The starting design was an 85-residue helical minibinder, modelled against a corrinoid adenosyltransferase from Bacteroidales. The structures and outcomes described here were all predicted by computation, and none was measured in an assay.

Target: MKIYTKAGDNGMTSLCDGSRLSKDDMRIEAYGTLDELNANIGLLLSMLQADSSKNIVPPVAKATNLLIEIQENLFVIGGELARAGIKAEDLINTQSLTRKIEANIDDLSAQLPLQHHFILPGGILSAAQSHVCRTICRRAERRVVTLSHVTTLSPETLVFVNRLSDYFFILSRYLNYDSGTGEKTWKNTCR

Starting binder: MSERERRFLRAARENRRRSIELVRAARAKAGPEQREALDRIEEMIERAPPSEFSETLFQIGASLPRDPALFEAWLRVIRLYLKNF

Backbone model:
């Protein structure tokens, strides 16, 4: 078996029902960006595992478990985004996971100092990767909004993706703080 | 072919094999309409290029009938994929 096939060389791909769609279809753009986000969360998890070859602190262990739940839900959301002709009874509910994400944001935020300066992205590798996940998540949100103009989507999907970008932001801050590196700020770069 | 490519292909073959086992286990308990959907899912998994397996998972979800047993089978394949990749 080879890694590749040639079935997609003309810019076409297939749905489960045998139909073929352009790769630039709004649905393909939306779930394709979720696929990209999911892969980048996988890289973040690998970096967190490498960091935890030292002693894992409880907030990082909790983040690792939450990130895996997020990855599963991205497949569930992506399936909704890829459906043609979704109906109200087919809508998914992500509220429970969104509330869990919000609780984790609040917990991490409570452990961080108040922000007094403009923060630059960066820091240790896992923190930087969390920022990469944030930017991809924001692009995924734009694709989902575009799709929502032409198809019915679960209202909770937009809330989930929006809140998820907030999570990647606060996680990046926490990872730098926990590492003892501190956050890079505009004041530090202007000395 | 590099050793890194060989390792990837071995993992992809094992993931496919175990994914099909999960679908067949669900099929053994299924009614006629569920069996038809599970057969289509098995065919999609069997034909999926190794580098496109995540896209296959999205496409399975896109066409999956609303049914708790089918949803659970799909989730188990997702979890297996995430555990291995």
């Amino acid at each position: 078996m080879k890694i590749y096939t040639k079935a997609g060389d003309n810019g076409m791909t297939s749905l489960c029902d045998g139909s073929r769609l352009s790769k630039d279809d709004m649905r393909i753009e939306a779930y394709g960006t979720l696929d990209e986000l999911n892969a980048n969360i996988g890289l973040l998890l690998s970096m967190l595992q490498a960091d935890s070859s030292k002693n894992i602190v409880p907030p990082v262990a909790k983040a690792t478990n939450l990130l895996i739940e997020i990855q599963e839900n991205l497949f569930v959301i992506g399936g909704e985004l890829a459906r043609a002709g979704i109906k109200a009874e087919d809508l998914i509910n992500t509220q429970s996971l969104t509330r869990k994400i919000e609780a984790n944001i609040d917990d991490l935020s409570a452990q961080l100092p108040l922000q007094h300066h403009f923060i630059l992205p960066g820091g240790i590798l896992s923190a930087a990767q969390s920022h990469v996940c944030r930017t991809i998540c924001r692009r995924a949100e734009r694709r989902v909004v575009t799709l929502s103009h032409v198809t019915t989507l679960s209202p909770e999907t937009l809330v989930f993706v929006n809140r998820l970008s907030d999570y990647f932001f606060i996680l990046s801050r926490y990872l730098n703080y926990d590492s003892g590196t501190g956050e890079k700020t505009w004041k530090n770069t202007c000395r | 072919m590099s050793e890194r490519e060989r390792r990837f292909l071995r993992a992809a073959r094992e993931n496919r094999r175990r994914s099909i086992e999960l679908v067949r286990a669900a099929r053994a308990k299924a009614g006629p309409e569920q069996r038809e959907a599970l057969d289509r899912i098995e065919e999609m998994i069997e034909r999926a290029p190794p580098s496109e397996f995540s896209e296959t998972l999205f496409q399975i979800g896109a066409s999956l009938p609303r049914d708790p047993a089918l949803f659970e089978a799909w989730l188990r394949v997702i979890r297996l994929y995430l555990k291995n990749f």

The binder sat mainly on its third and fourth helices. From helix 3, Ser54 hydrogen-bonded to target Asp35, and Phe58 lay against target Tyr31, Leu34, Asp35, Phe75 and Gly78. The backbone at binder Gly61 and Leu64 hydrogen-bonded to target Arg83. Helix 4 covered target Gln71, Glu72, Phe75 and Val76, with a salt bridge from binder Arg79 to target Glu72. Helix 1 and the loop before helix 3 met the target's N-terminus. Each mutant was made from the parent sequence, the best binder up to that point, and compared with it.

A mutant carrying Phe58→Ser, Phe71→Gln and Leu82→Ile ranked far worse than the starting design. It could not be placed reliably on the target. Serine removed the ring that had lain between target Tyr31 and Phe75, glutamine put a polar group where a ring had met target Val76, and isoleucine reshaped a contact with target Gln71, Glu72 and Phe75. Lost hydrophobic packing was a likely cause, though no one mutation could be blamed.

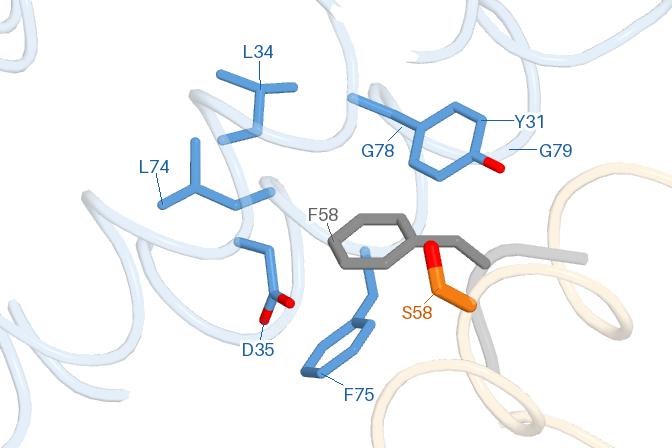
Phe58→Ser, overlaid on the earlier pose near target Tyr31, Asp35 and Phe75, with the old side chain gray, the new one orange and target residues blue. Dashes in these pictures mark polar contacts in a single prediction; the text counts only contacts that most of the models share.

With Pro50→Ala, Phe58→His and Arg79→Gln, predicted affinity fell sharply. The binding mode became uncertain. Proline had rested on the target's first three residues, histidine offered a smaller, more polar ring than phenylalanine, and neutral glutamine could not form the salt bridge to target Glu72. Any of these might have contributed.

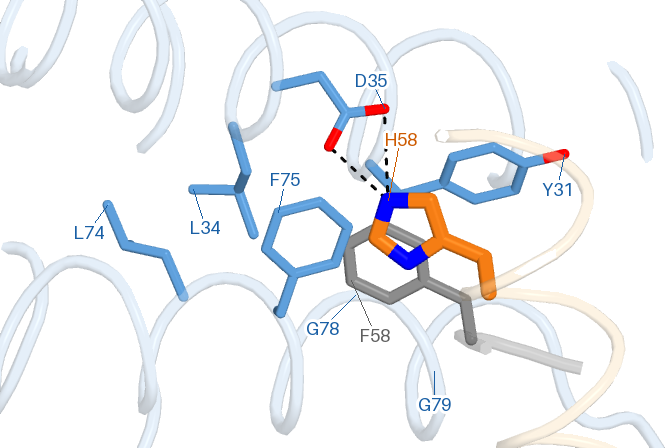
Phe58→His beside target Tyr31, Leu34, Asp35 and Phe75.

The single mutant Phe58→Tyr was predicted to bind more tightly. The ring still packed against target Tyr31, Asp35, Phe75 and Gly78, and although it no longer met Leu34, the residue gained a hydrogen bond to Asp35. Tyrosine probably suited this mixed surface because its hydroxyl could serve the carboxylate while its ring covered the nonpolar part. This mutant became the parent sequence.

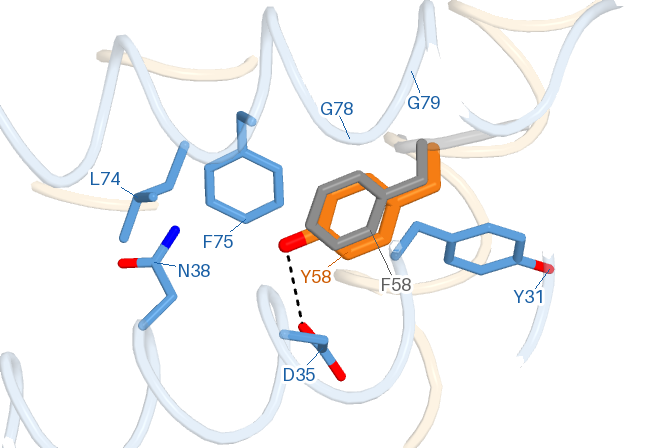
Phe58→Tyr among target Tyr31, Asp35, Phe75 and Gly78.

Combining Ala62→Glu, Leu64→Tyr and Leu75→Tyr made the modelled interaction much weaker. In the parent, Ala62 had sat against target Ala82, the backbone of Leu64 had bonded to target Arg83, and Leu75 had only grazed target Val76. The mutant had no dependable pose. All three replacements were larger, so crowding was plausible, as was the cost of burying a charge at position 62.

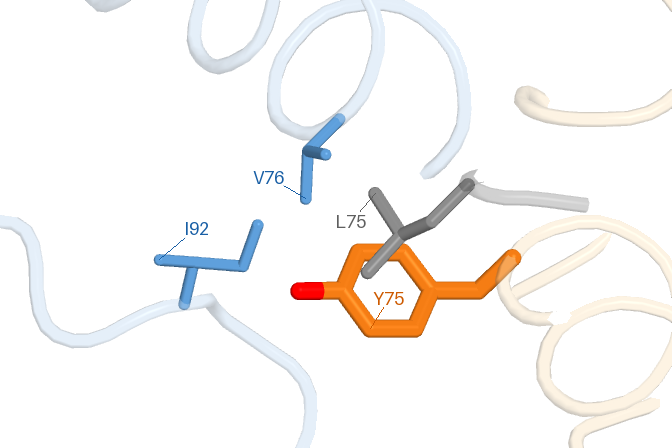
Leu75→Tyr, overlaid on the earlier pose near target Val76 and Ile92.

Ser54→Gly decreased predicted affinity. Serine had hydrogen-bonded to target Asp35 and packed on target Phe75, whereas glycine kept only a faint contact with Phe75. The bond from binder Tyr58 to Asp35 disappeared as well. This suggested that the serine helped hold the neighbouring tyrosine in place, although glycine may also have loosened the helix.

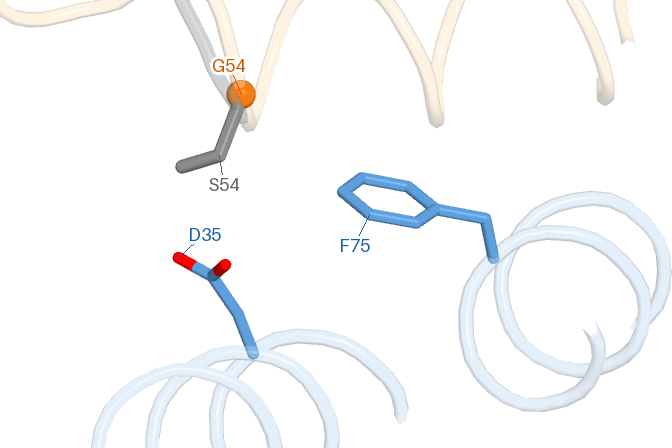
Ser54→Gly next to target Asp35 and Phe75.

The mutant with Ser54→Asn, Gln59→Asp and Phe71→Val was predicted to bind far more weakly. Asparagine preserved the serine's interactions with target Asp35 and Phe75. The shorter Asp59, however, lost glutamine's hydrogen bond to target Tyr31, and binder Glu55 also lost its bond and packing there. Val71 no longer reached target Val76. These losses pointed toward positions 59 and 71, without separating them or clearing the asparagine.

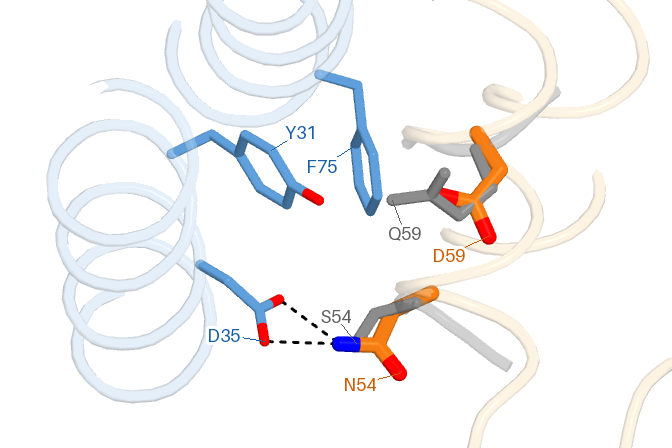
Ser54→Asn and Gln59→Asp with target Tyr31, Asp35 and Phe75.

Tyr58→His, on its own, ranked far worse. Where tyrosine had combined broad packing with a bond to target Asp35, histidine gave no convincing complex. Histidine can donate a hydrogen bond, but it is shorter and less hydrophobic, and probably could not both fill the site and reach the carboxylate.

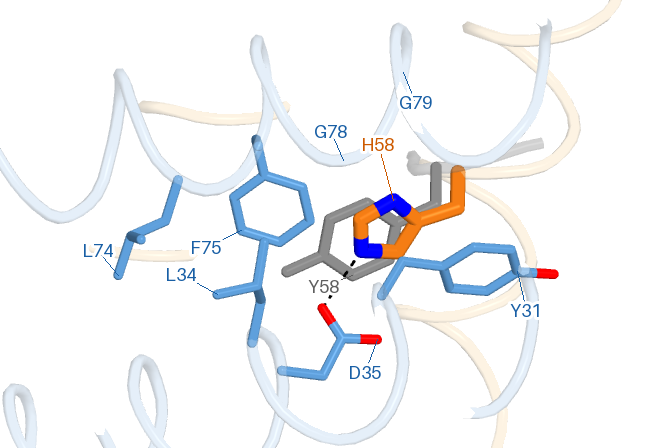
Tyr58→His near target Tyr31, Asp35, Phe75 and Gly78.

Predicted affinity increased with Arg13→Lys, Ile41→Leu and Met44→Phe. None of these positions, in helices 1 and 2, made steady contact with the target in either the parent or the mutant. Elsewhere, binder Ile78 gained packing against target Glu72. Altered packing within the binder may have adjusted helix 4, but the contacts established neither the cause nor the mutation responsible. All three were carried into the new parent sequence.

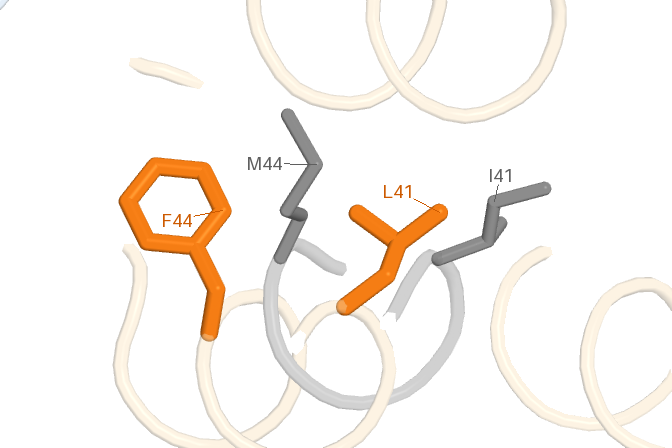
Met44→Phe and Ile41→Leu, with the old binder overlaid on the new pose and no target residue close enough to draw.

Glu5→Leu, Glu46→Arg and Ser63→Leu together left predicted affinity about the same. Positions 5 and 46 stayed clear of the target. Ser63 had brushed target Arg83, while leucine packed on target Cys16 instead. The new contact came with no net gain, and the parent was kept.

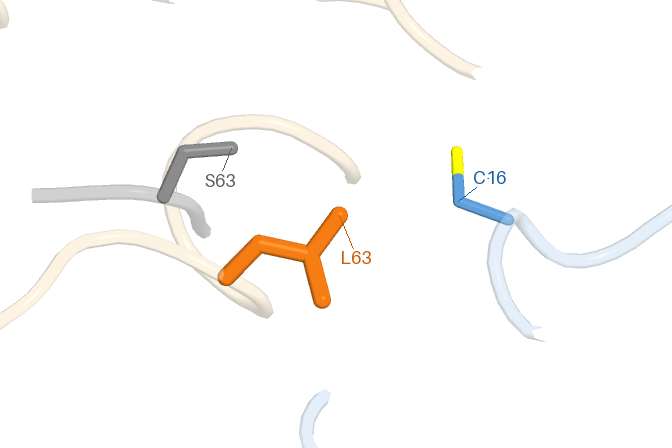
Ser63→Leu beside target Cys16.

A mutant with Arg40→Ala, Ser63→Leu and Ala73→Gly ranked about level with the parent. Positions 40 and 73 made no lasting target contact, and this time Leu63 merely brushed target Arg83, as serine had. Binder Arg66 picked up packing on target Asp90. The differing contacts of Leu63 in the two mutants suggested that it had no firm site to occupy. The parent was again retained.

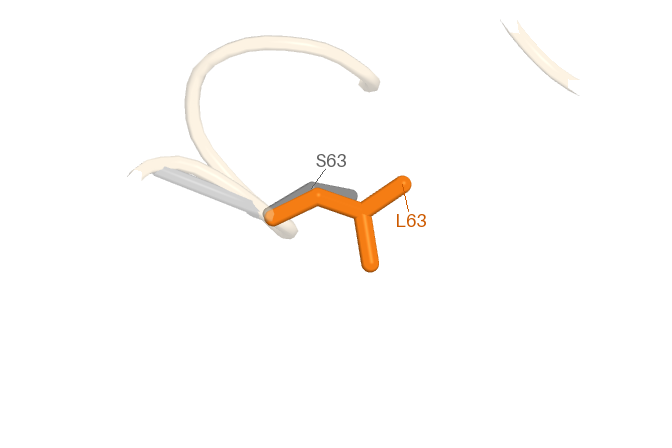
Ser63→Leu, with no target residue close enough to draw.

The modelled interaction became far weaker with Tyr58→Phe, Tyr81→Asn and Leu82→Phe. All three original residues had packed against target Phe75, and no trustworthy pose remained after their replacement. The mutations removed the hydroxyl near target Asp35, took away a ring at position 81 and added bulk beside target Gln71 and Glu72. Their separate effects could not be read from this mutant.

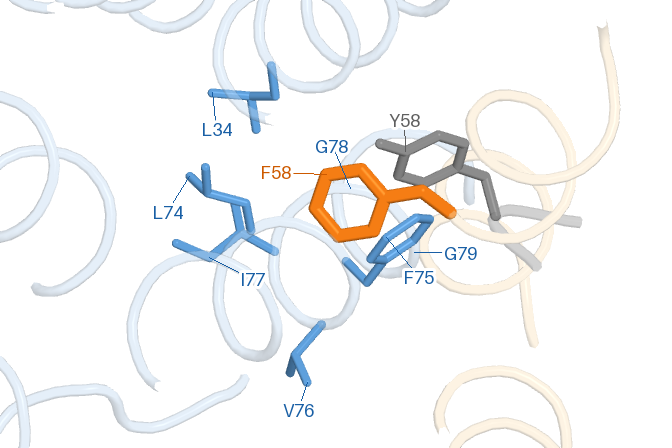
Tyr58→Phe, overlaid on the earlier pose near target Leu34, Phe75 and Gly78.

Pro49→Asp was predicted to bind more weakly. Proline had no steady target contact in the parent, and aspartate barely reached target Ile3, but binder Trp74 lost its packing on target Gly79. The effect therefore seemed indirect, perhaps because the rigid proline had shaped the loop leading into helix 3.

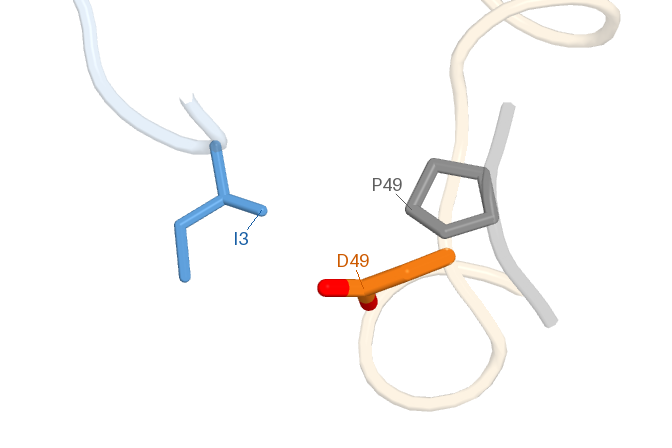
Pro49→Asp near target Ile3.

Gly61→Lys, Phe71→Leu and Leu82→Ile produced a large decrease in predicted affinity. The complex could no longer be modelled with confidence. Gly61 had bonded to target Arg83 through its backbone, and lysine would bring both bulk and like charge to that close approach. The other mutations reshaped the packing on target Val76 and around target Phe75, so the lysine was only one candidate.

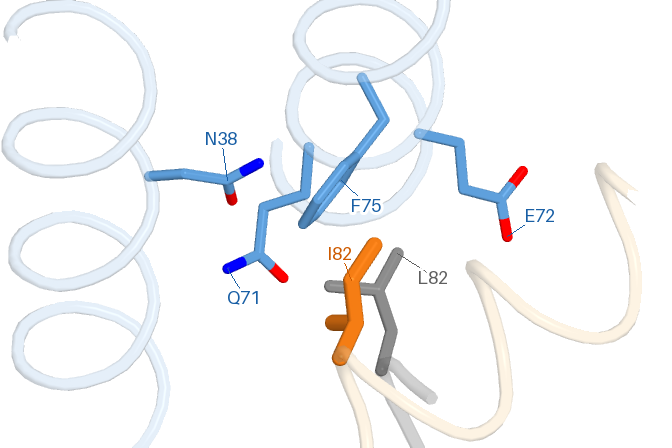
Leu82→Ile with target Gln71, Glu72 and Phe75.

Made alone, Tyr58→Phe ranked far worse. Removing just the hydroxyl left no well-defined pose, which supported an important role for the hydrogen bond to target Asp35. The starting design had docked with phenylalanine here, however, so the bond was not an absolute requirement. Its importance may have depended on the mutations since acquired in helices 1 and 2.

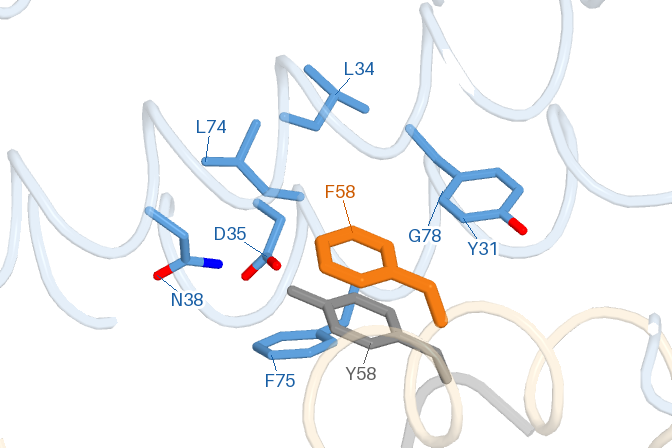
Tyr58→Phe among target Tyr31, Leu34, Asp35 and Phe75.

The charge reversal Arg79→Glu was predicted to bind much more weakly. Arginine had packed against target Glu72 and formed a salt bridge with it, and the mutant found no reliable placement. Setting one carboxylate opposite another had most likely turned attraction into repulsion.

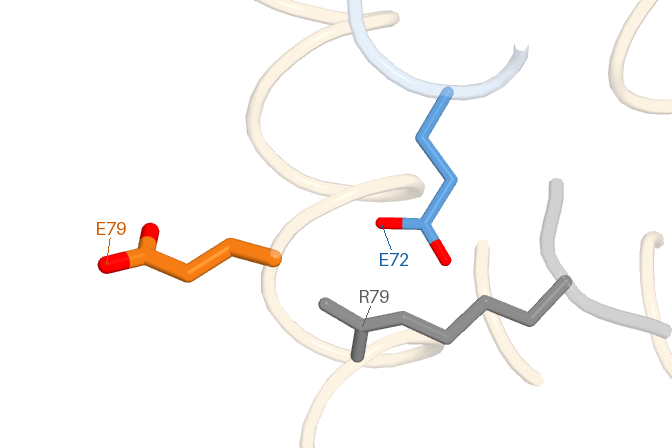
Arg79→Glu, overlaid on the earlier pose beside target Glu72.

Predicted affinity dropped steeply for Ala62→Ser, Phe71→Trp and Arg79→Phe. Serine added a polar group where alanine had met target Ala82 and Arg83, tryptophan enlarged the ring on target Val76, and phenylalanine could not pair with the charge of target Glu72. With the pose uncertain, the lost salt bridge was a reasonable suspect, but not an isolated one.

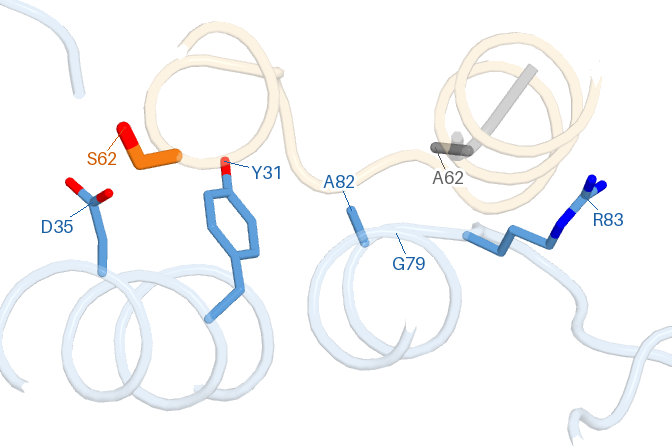
Ala62→Ser, overlaid on the earlier pose near target Gly79, Ala82 and Arg83.

Ala62→Val by itself made the modelled interaction far weaker. Alanine's methyl group had fitted against target Ala82 and Arg83, whereas valine yielded no credible pose. Its branched side chain was probably too large for the gap, and is also less suited to a helix. A tight fit would agree with the poor ranking of the mutants containing glutamate or serine here, though both carried other mutations.

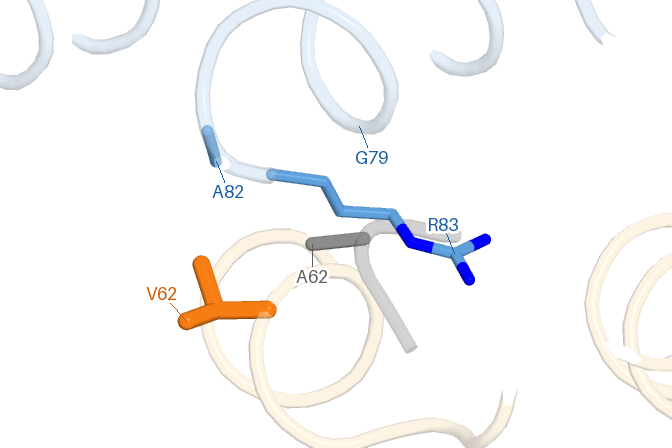
Ala62→Val next to target Gly79, Ala82 and Arg83.

The best design overall carried Phe58→Tyr together with Arg13→Lys, Ile41→Leu and Met44→Phe. It ranked far better than the starting design, and its interface was predicted with confidence.

Final binder: MSERERRFLRAAKENRRRSIELVRAARAKAGPEQREALDRLEEFIERAPPSEFSETLYQIGASLPRDPALFEAWLRVIRLYLKNF

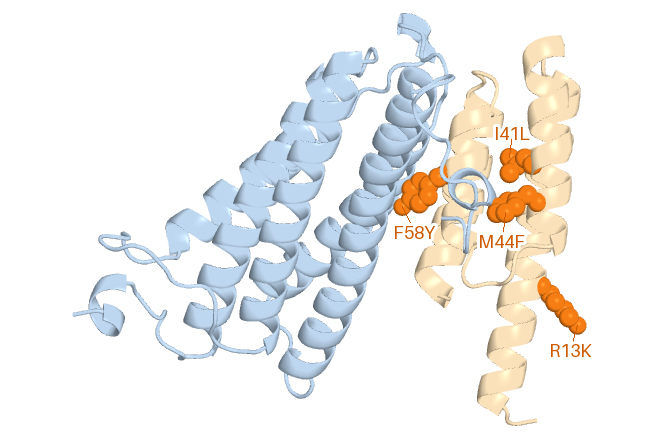
The whole final complex, with the target pale blue, the binder pale orange and the side chains that differ from the start as orange spheres.

The predictions favored a binder that covered target Phe75 and Val76 with hydrophobic and aromatic side chains, supplied by Leu57, Tyr58, Phe71, Trp74, Ile78, Tyr81 and Leu82, and that satisfied the polar groups around this patch. Single mutants gave the clearest preferences. Binder position 58 called for tyrosine, with packing and a hydrogen bond to target Asp35, and position 54 for a small hydrogen-bonding side chain such as serine facing the same aspartate. Position 62 favored the small alanine against target Ala82 and Arg83, position 79 a positive arginine opposite target Glu72, and position 49 a proline in the loop.

The best model also bonded binder Glu55 and Gln59 to target Tyr31, and the backbone at Gly61 and Leu64 to target Arg83, although these were not tested individually. The predictions argued against histidine or phenylalanine at binder position 58, glycine at 54, added bulk at 62 and negative charge at 49 or 79. Mutants that altered Phe71 or Leu82 all ranked far worse, but always alongside other mutations. The most room for variation appeared at the rim of the interface and away from it, where one set of mutations improved predicted binding without touching the target.